The target is gamma-glutamyl-gamma-aminobutyrate hydrolase from Spirochaetota, and the site sets a mixed chemical problem. One side is basic, with His154, Lys156, Arg171 and Arg173 on strands. The other is a run of loops where acidic Glu135 sits beside nonpolar Met137, Ala138 and Leu139, with Pro196 and Asp197 nearby. How can one small surface satisfy both?

The binder is a 75-residue minibinder that meets the site with two helices. Every structure and outcome here is a computer prediction, taken from a model's own judgement of the interface and not from an experiment. Each trial mutates the baseline, the best design so far, and a variant replaces the baseline only if it is predicted to bind better.

Target sequence: MKPRIGISTFFDNQGRSDYSAVNRNYVDSVLRGGGLPCPIPVCSDLALAAAYVEAVDGLLLSGGKDIEPAFYNEEPALGLGSIDAERDAWELALFAQAAKAGIPVFGICRGHQLINVAMGGSLVQDLVQTSPEDEVMALPHYPKDFPMDRLYHHIKIDEGSLLRDIFGKARLRVNSFHHQAVKVLAPGLKATAAAPDGVIEGYESIDASRFILGVQFHPEALTAKFPEFIPLFRAFIEACGQSA

Starting binder, the first baseline: MPGLDYELLDMAIETIRHMADFVERYVERSLARGVKPEDIFSPSNPEAVRFQKAQARADAYLADLLADVAESARQ

Here is the predicted structure of the unmutated complex.
Amino acid sequence: MKPRIGISTFFDNQGRSDYSAVNRNYVDSVLRGGGLPCPIPVCSDLALAAAYVEAVDGLLLSGGKDIEPAFYNEEPALGLGSIDAERDAWELALFAQAAKAGIPVFGICRGHQLINVAMGGSLVQDLVQTSPEDEVMALPHYPKDFPMDRLYHHIKIDEGSLLRDIFGKARLRVNSFHHQAVKVLAPGLKATAAAPDGVIEGYESIDASRFILGVQFHPEALTAKFPEFIPLFRAFIEACGQSA
Amino acid sequence: MPGLDYELLDMAIETIRHMADFVERYVERSLARGVKPEDIFSPSNPEAVRFQKAQARADAYLADLLADVAESARQ
């Protein structure tokens, strides 16, 4: 039986209707990795998070809008994009329940940032408007008119990391579609990949018994064209099967 | 050239170009904010200190990458 992979969703307003939606790339990549994709709707009743976590074998936090700065004890700064505070609160509740239950968690782009916030870290609110305190050497991390399935910049993957085991390479070219980034990494996480400008591109739990993995790039957009990204999803899904 | 990893070399060249662009943008940003030219790189300027720390991180990244390029040439 394929591990059930809970995939976070968002409400997409299309004029007369709100749709519970997720980019099909996440669905397709979970299938390619050998899991059963299970979209999880945004719920205003946060108490439901425990039930949704019980219904799945692992949690995949998908990309999306900026995260409300109040969740990392900051005021909005110049350059903050659109937020969805209802989705933020819901996914923080999902993560808290997933961590309590001990199921694997994989965060992509926004999800990578959300896990960091949930564990006590903070974010650079806009890489374009960075203050000197952010110590970020700004690559263009959100190139205009660049397709999501095109490799863009390279990252260094630390020896001995989960990502190094998965990819078998010290260096990897990835895509990039984000204007926010990890600022202070949560104390329960260790950075395991970085771009040349110091932006954290990957991290994992310092607790080796816990599968918590975050990546800043969008591997879900790459698995169709670049099969070398499928092992990333496979490793996550295999960890979900072991927790069952 | 036997053993040379041209993908790694290309990454190193891109990193060097990025570092040059970073210096240019820092100077442009500093002048736009009204920083006097003599203060842009002054150790008494807190922004210059933070810029130097960011540059040192990129330098270390490049040095590590060039070491990998050199190792590829020995194999």

## Trial 1

Three mutations fall in helix 1 and one in helix 2: Glu14→Ala + Phe22→Trp + Arg33→Gly + Arg57→Ser. Do they help or hurt?

Result: The four mutations together make the binder less likely to bind, by the model, so the baseline stays. In it, binder Glu14 forms a salt bridge with target Arg173, Phe22 packs against Met137, and Arg57 hydrogen-bonds to the backbone of Glu135 and packs on Gly198. Arg33 has no steady contact. The variant's placement is too uncertain to read new contacts. Alanine has no charge to offer Arg173, which may be part of the loss.

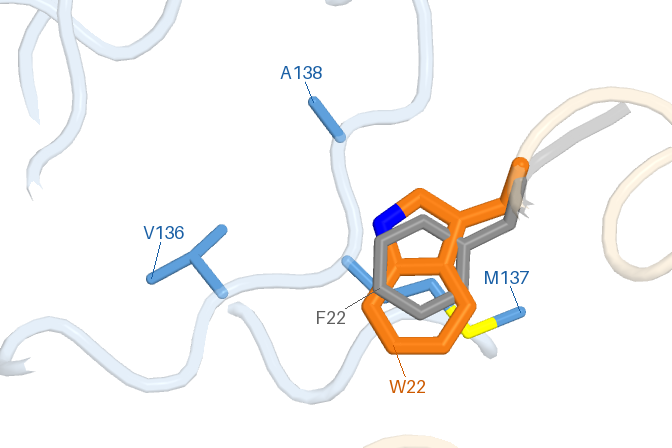
Phe22→Trp modelled on the earlier design's pose, with the old side chain gray, the new one orange, and target residues Val136, Met137 and Ala138 blue. The close-ups each come from a single predicted structure, whose polar contacts are dashed; the text follows the consensus of the predictions, so the two can differ.

## Trial 2

Glu14→Arg + Arg57→Phe puts a basic residue in helix 1 and an aromatic one in helix 2. What happens to predicted binding?

Result: Predicted binding is reduced by this pair, and the baseline is kept. Glu14 had paired with Arg173, while Arg57 had reached the Glu135 backbone and Gly198. No trustworthy pose emerges for the variant, so the fate of those contacts is unknown. Arginine at 14 would probably repel Arg173, though the two mutations cannot be separated.

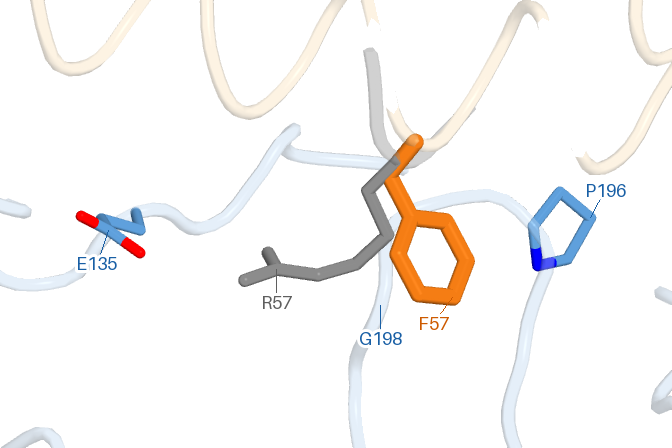
Arg57→Phe modelled on the earlier design's pose, near target residues Glu135, Pro196 and Gly198.

## Trial 3

All four mutations are in helix 2: Arg50→Lys + Ala58→Ser + Asp64→Ser + Asp68→Glu. Two keep their charge and one loses it. Is the result a gain?

Result: It is a predicted loss, and the baseline stands. Arg50 had hydrogen-bonded to the Pro132 backbone and packed on Pro132 and Glu133. Ala58 only grazed Pro196. Asp64 had bridged Lys156 and Arg171, and Asp68 had also paired with Arg171. The model gives no reliable view of the new contacts. Serine at 64 removes a negative charge facing two basic residues, a plausible cost.

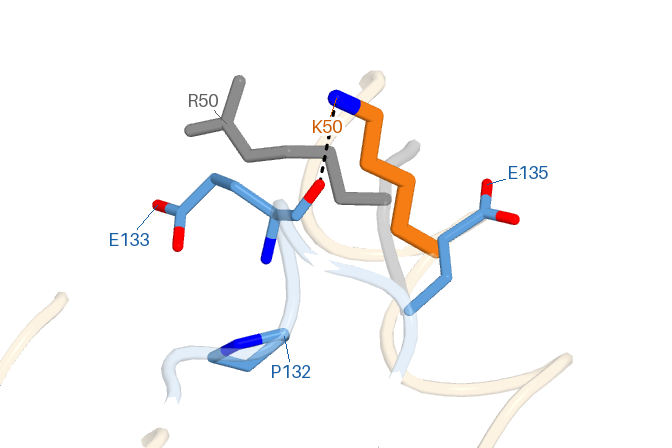
Arg50→Lys, with target residues Pro132, Glu133 and Glu135.

## Trial 4

His18→Leu + Arg25→Tyr in helix 1 joins Ala58→Val + Leu65→Lys in helix 2. Is more nonpolar surface worth a new charge at 65?

Result: This combination is expected to hurt binding, so nothing is carried forward. In the baseline His18 packs on Leu139, Leu65 lies against Arg171, and Arg25 and Ala58 make only slight contact with Ala138 and Pro196. The variant cannot be placed with confidence. Lysine at 65 would bring positive charge towards Arg171, which may count against the set.

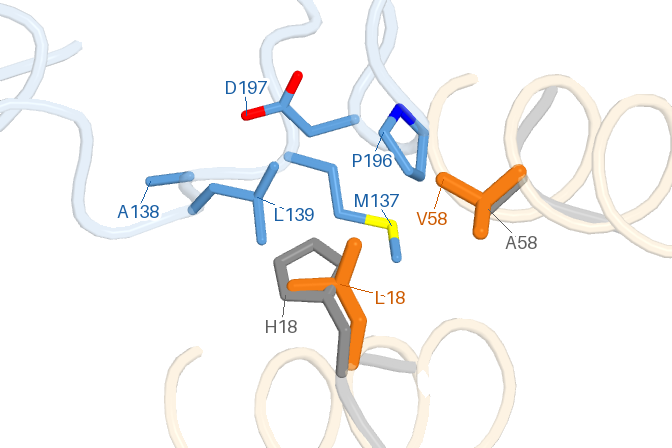
His18→Leu and Ala58→Val modelled on the earlier design's pose, near target residues Met137, Ala138, Leu139, Pro196 and Asp197.

## Trial 5

Asp10→Glu + Arg25→Trp + Glu47→Lys + Asp64→His spans both helices. Can histidine do the work of aspartate at 64?

Result: The variant is less likely to bind, by the model, and the baseline is unchanged. Asp64 had made salt bridges with Lys156 and Arg171, and Glu47 had packed on Pro132. Asp10 and Arg25 had only light contact, with Arg173 and Ala138. Where the new side chains go remains unclear. Histidine lacks aspartate's negative charge, so it probably suits those basic partners less well.

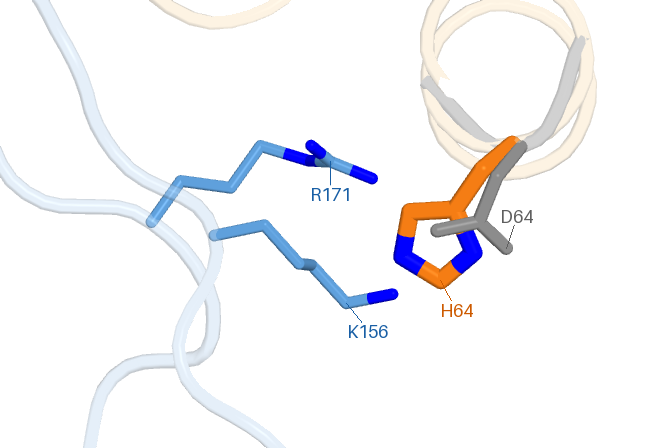
Asp64→His modelled on the earlier design's pose, beside target residues Lys156 and Arg171.

## Trial 6

Glu14→Gln + Arg25→Tyr + Arg57→Tyr + Tyr61→Ala removes one aromatic ring and adds two elsewhere. Is that a fair trade?

Result: These mutations are predicted to diminish binding, and the baseline remains. Tyr61 was a hub: it hydrogen-bonded to His154 and to the Lys156 backbone, and packed on His154, Lys156, Ala195 and Pro196. Glu14 had paired with Arg173, Arg57 had held the Glu135 backbone and Gly198, and Arg25 had barely met Ala138. The variant has no dependable pose. Alanine is too small to replace the tyrosine's contacts, a likely contributor.

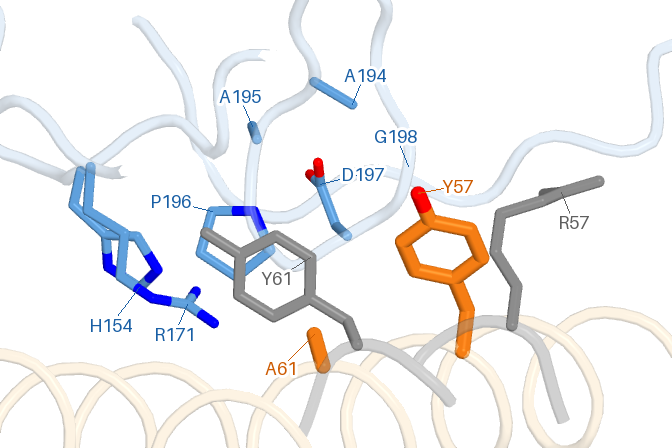
Tyr61→Ala and Arg57→Tyr, near target residues His154, Arg171, Ala194, Ala195, Pro196, Asp197 and Gly198.

## Trial 7

Arg50→Thr + Ala58→Leu changes two helix 2 positions. One side chain shrinks and loses its charge; the other grows. Which way does the prediction move?

Result: The pair is more likely to bind, by the model, and becomes the new baseline. Position 50 gives up Pro132 and Glu133, and Thr50 packs on Glu135, Val136 and Met137 instead. Leu58 packs on Pro196 and Asp197, where alanine barely reached. Phe22 also gains Leu139, Tyr26 gains Met137, and Tyr61 gains a hydrogen bond to Arg171. The hydrogen bonds from Arg57 and Tyr61 to the Glu135 and Lys156 backbones disappear. Larger nonpolar contact at 58 may help, but the pair was not split.

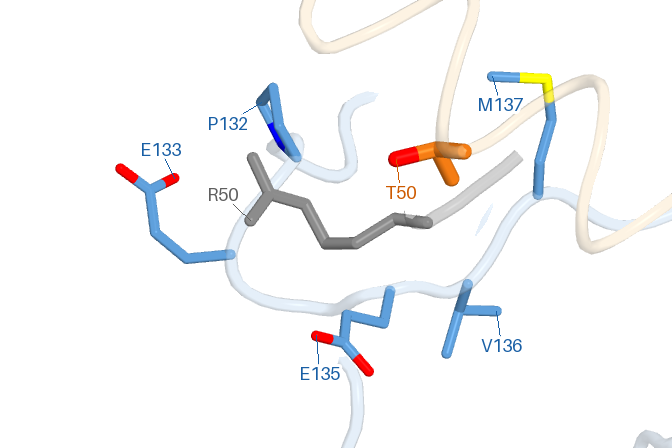
Arg50→Thr, with target residues Pro132, Glu133, Glu135, Val136 and Met137.

## Trial 8

Against the baseline with Thr50 and Leu58, Glu14→Arg + Asp68→Glu reverses one charge and lengthens another acid. Does the interface tolerate it?

Result: Predicted binding is much reduced, so both mutations are dropped. The modelled binder shifts. Arg14 leaves Arg173 and pairs with Asp145, packing on Phe146, while Glu7 now bridges Arg173. Glu68 keeps the salt bridge with Arg171 and adds a hydrogen bond to His154. Met11 loses its contacts with His154 and Arg171. Repulsion between Arg14 and Arg173 could explain the shift.

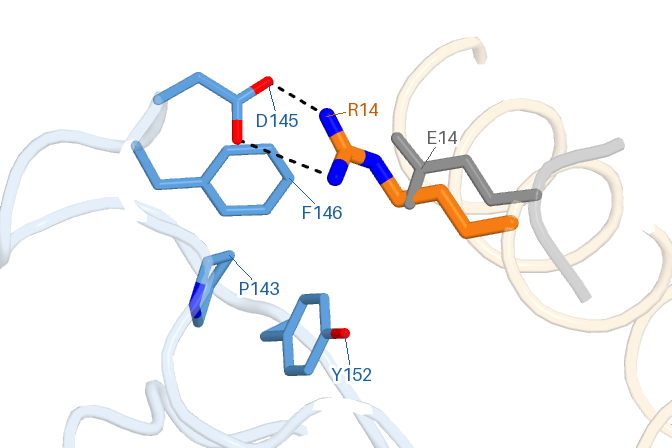
Glu14→Arg, with the old binder laid onto the new pose and target residues Pro143, Asp145, Phe146 and Tyr152 drawn.

## Trial 9

Arg25→Lys + Tyr26→Val in helix 1 comes with Tyr61→Trp + Asp68→Glu in helix 2. Is a larger ring at 61 an asset in this company?

Result: Predicted binding is improved, and all four mutations join the baseline. Trp61 keeps the hydrogen bond to His154 but loses the one to Arg171, and its packing widens to His154, Ile155, Lys156, Ala194, Ala195 and Pro196. Lys25 packs on Met137 instead of Pro140, Val26 scarcely meets Met137, and Glu68 keeps its salt bridge with Arg171. Arg29 gains a hydrogen bond to the Val136 backbone, while Met11 and Thr15 lose theirs to His154. The larger aromatic surface is a plausible source of the gain, though not an isolated one.

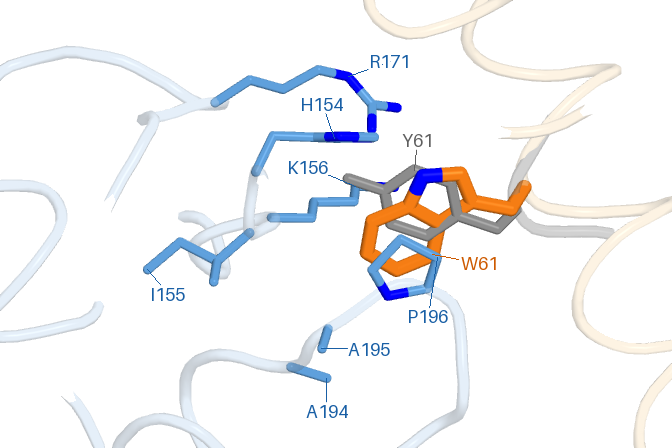
Tyr61→Trp, with target residues His154, Ile155, Lys156, Arg171, Ala194, Ala195 and Pro196.

## Trial 10

Leu8→Arg + Trp61→Met places a charge in helix 1 and a flexible nonpolar chain in helix 2. Can methionine stand in for tryptophan?

Result: The model expects this pair to hurt badly, and the baseline holds. Trp61 had its hydrogen bond to His154 and packing across six target residues; Leu8 only skimmed Arg171. The variant's pose is not settled enough to show what replaces them. Methionine has no aromatic ring, and that probably matters, although Arg8 also brings positive charge near Arg171.

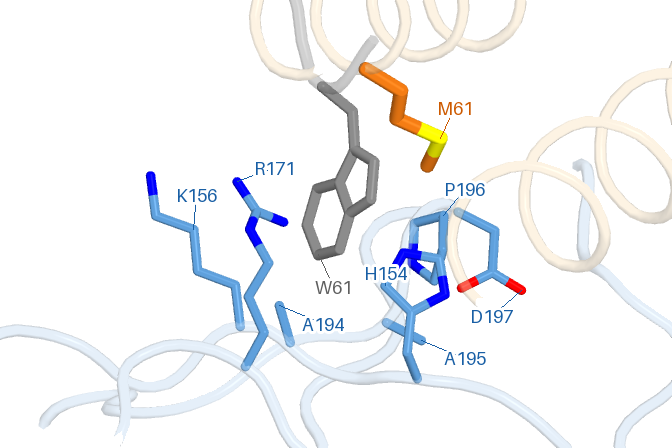
Trp61→Met modelled on the earlier design's pose, near target residues His154, Lys156, Arg171, Ala194, Ala195, Pro196 and Asp197.

## Trial 11

His18→Ile + Phe22→Leu + Lys25→Arg + Trp61→Tyr makes conservative-looking swaps. Are they as mild as they look?

Result: No: a large predicted loss follows, and the baseline is retained. Tyr61 keeps the His154 hydrogen bond and gains one to Arg171, but no longer packs on Ile155, Ala194 or Ala195. Leu22 holds Met137 and loses Ala138 and Leu139. Ile18 preserves its packing on Leu139 and Pro196, and Arg25 hydrogen-bonds to the Ala138 backbone. Arg29 loses its hydrogen bond to the Val136 backbone. Reduced aromatic surface at 22 and 61 may outweigh the new polar contacts.

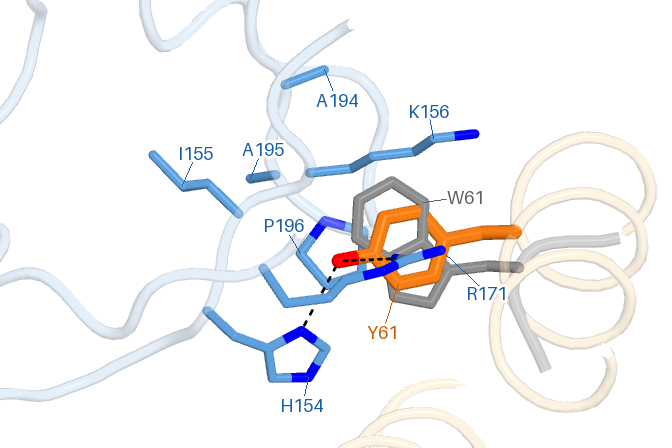
Trp61→Tyr, with target residues His154, Ile155, Lys156, Arg171, Ala194, Ala195 and Pro196.

## Trial 12

His18→Leu + Glu47→Ser replaces a polar residue in helix 1 and an acidic one in helix 2. Does losing that acid matter near Glu135?

Result: The double mutant is predicted to boost binding and becomes the baseline. Leu18 still packs on Leu139 but releases Pro196. Ser47 hydrogen-bonds to Glu135, where Glu47 had only touched Pro132. Arg29 and Arg33 now form salt bridges with Glu135, while Lys53 loses its own. Two arginines facing one acid is favorable charge pairing, a likely part of the gain.

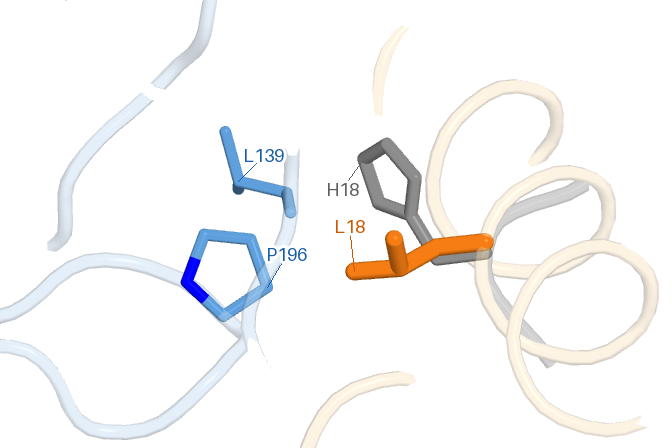
His18→Leu, with target residues Leu139 and Pro196.

## Trial 13

Arg57→Lys + Trp61→Asp keeps one positive charge and swaps a large ring for a small acid. Could a salt bridge pay for the ring?

Result: Binding is predicted to be far weaker, so the baseline stays. Asp61 does pair with Arg171, but the hydrogen bond to His154 and tryptophan's broad packing are gone. Lys57 makes only faint contact with Pro196, Asp197 and Gly198, where Arg57 had packed on the last two. Phe51 also loses Met137. One charge pair probably cannot repay so much lost aromatic contact.

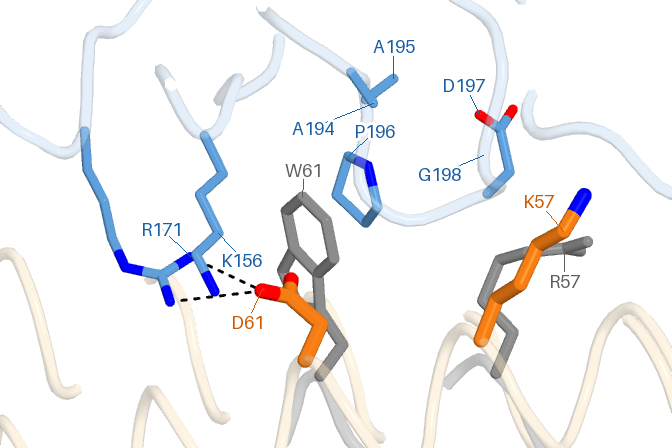
Trp61→Asp and Arg57→Lys, with target residues Lys156, Arg171, Ala194, Ala195, Pro196, Asp197 and Gly198.

## Trial 14

Arg29→Glu reverses a charge in helix 1, and Val69→Leu enlarges a helix 2 side chain. Which one is likelier to matter?

Result: The pair is less likely to bind, by the model, and is not adopted. Arg29 had packed on and paired with Glu135 and hydrogen-bonded to the Val136 backbone; Glu29 only brushes Met137. Arg33 and Ser47 also lose their contacts with Glu135, though Lys53 regains a salt bridge there. Position 69 has no steady target contact before or after, so Arg29→Glu is the likelier cause, through repulsion between two acids.

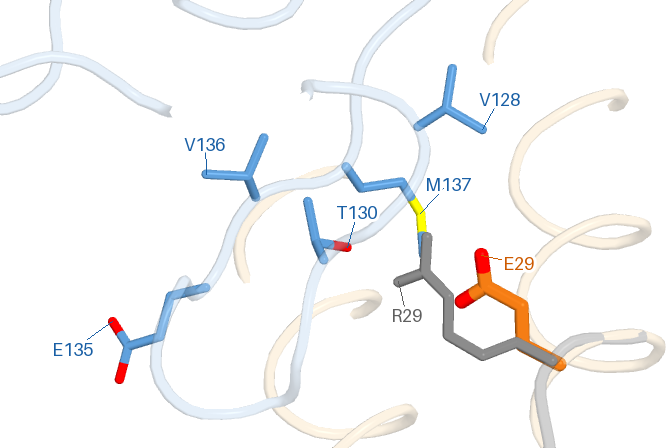
Arg29→Glu, with target residues Val128, Thr130, Glu135, Val136 and Met137.

## Trial 15

Glu14→Leu in helix 1 and Leu65→Tyr in helix 2 both alter contacts with the basic strands. Is either side chain replaceable here?

Result: Not in this pairing: predicted binding drops sharply, and the baseline is kept. Glu14 had its salt bridge with Arg173, and Leu65 had packed on Arg171. The model offers no firm pose for the variant. Leucine cannot pair with Arg173's charge, which may explain some of the loss; the contribution of Tyr65 is unresolved.

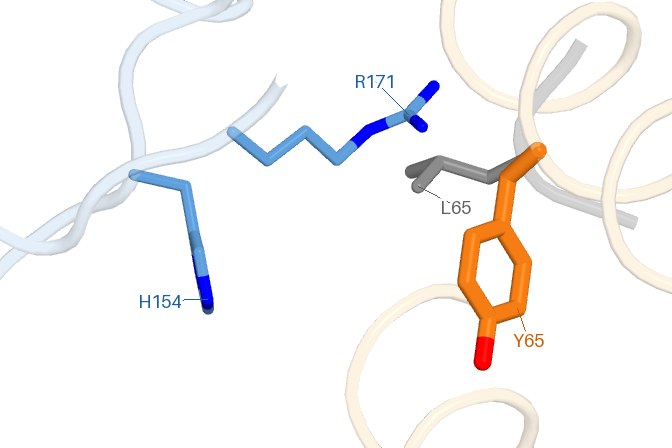
Leu65→Tyr, with target residues His154 and Arg171.

## What this site wants from a binder

The overall best is the baseline set in trial 12, predicted to bind far better than the starting design.

Final binder: MPGLDYELLDMAIETIRLMADFVEKVVERSLARGVKPEDIFSPSNPSAVTFQKAQARLDAWLADLLAEVAESARQ

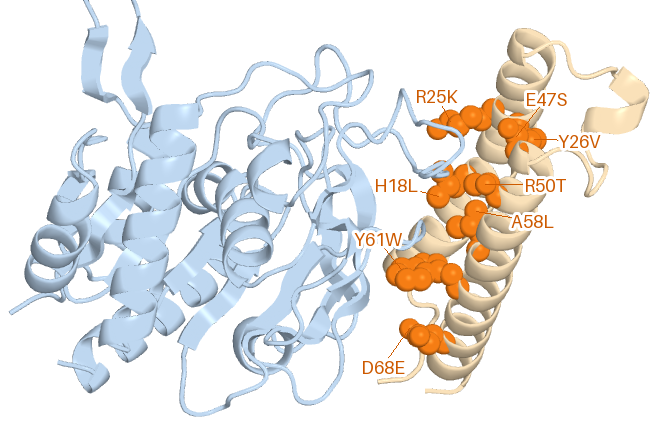
The whole final complex, with the target pale blue, the binder pale orange, and side chains that differ from the start shown as orange spheres.

On the basic side, the predictions favor acids: Glu14 for Arg173, Asp64 for Lys156 and Glu68 for Arg171. Every replacement tried at 14 or 64 came in a losing set. Asp68→Glu appeared in both losing and winning sets, so its own effect is uncertain. Leu65 is also best kept, since lysine and tyrosine both came with losses.

Position 61 favors a broad aromatic residue, with tryptophan predicted best in the company tested. Alanine, methionine, tyrosine and aspartate there all accompanied losses. Near the loops, Phe22 suits Met137 and Ala138, Leu58 suits Pro196, and Thr50 packs on Glu135 and Val136. Leucine at 18 fared differently in different company.

Around Glu135, the predictions favor basic Arg29 and Arg33 with small, polar Ser47, and they caution against an acid at 29. Arg57 is worth keeping, as all four substitutes sat in losing sets. Most mutations were tested together, so these are leanings to check one at a time.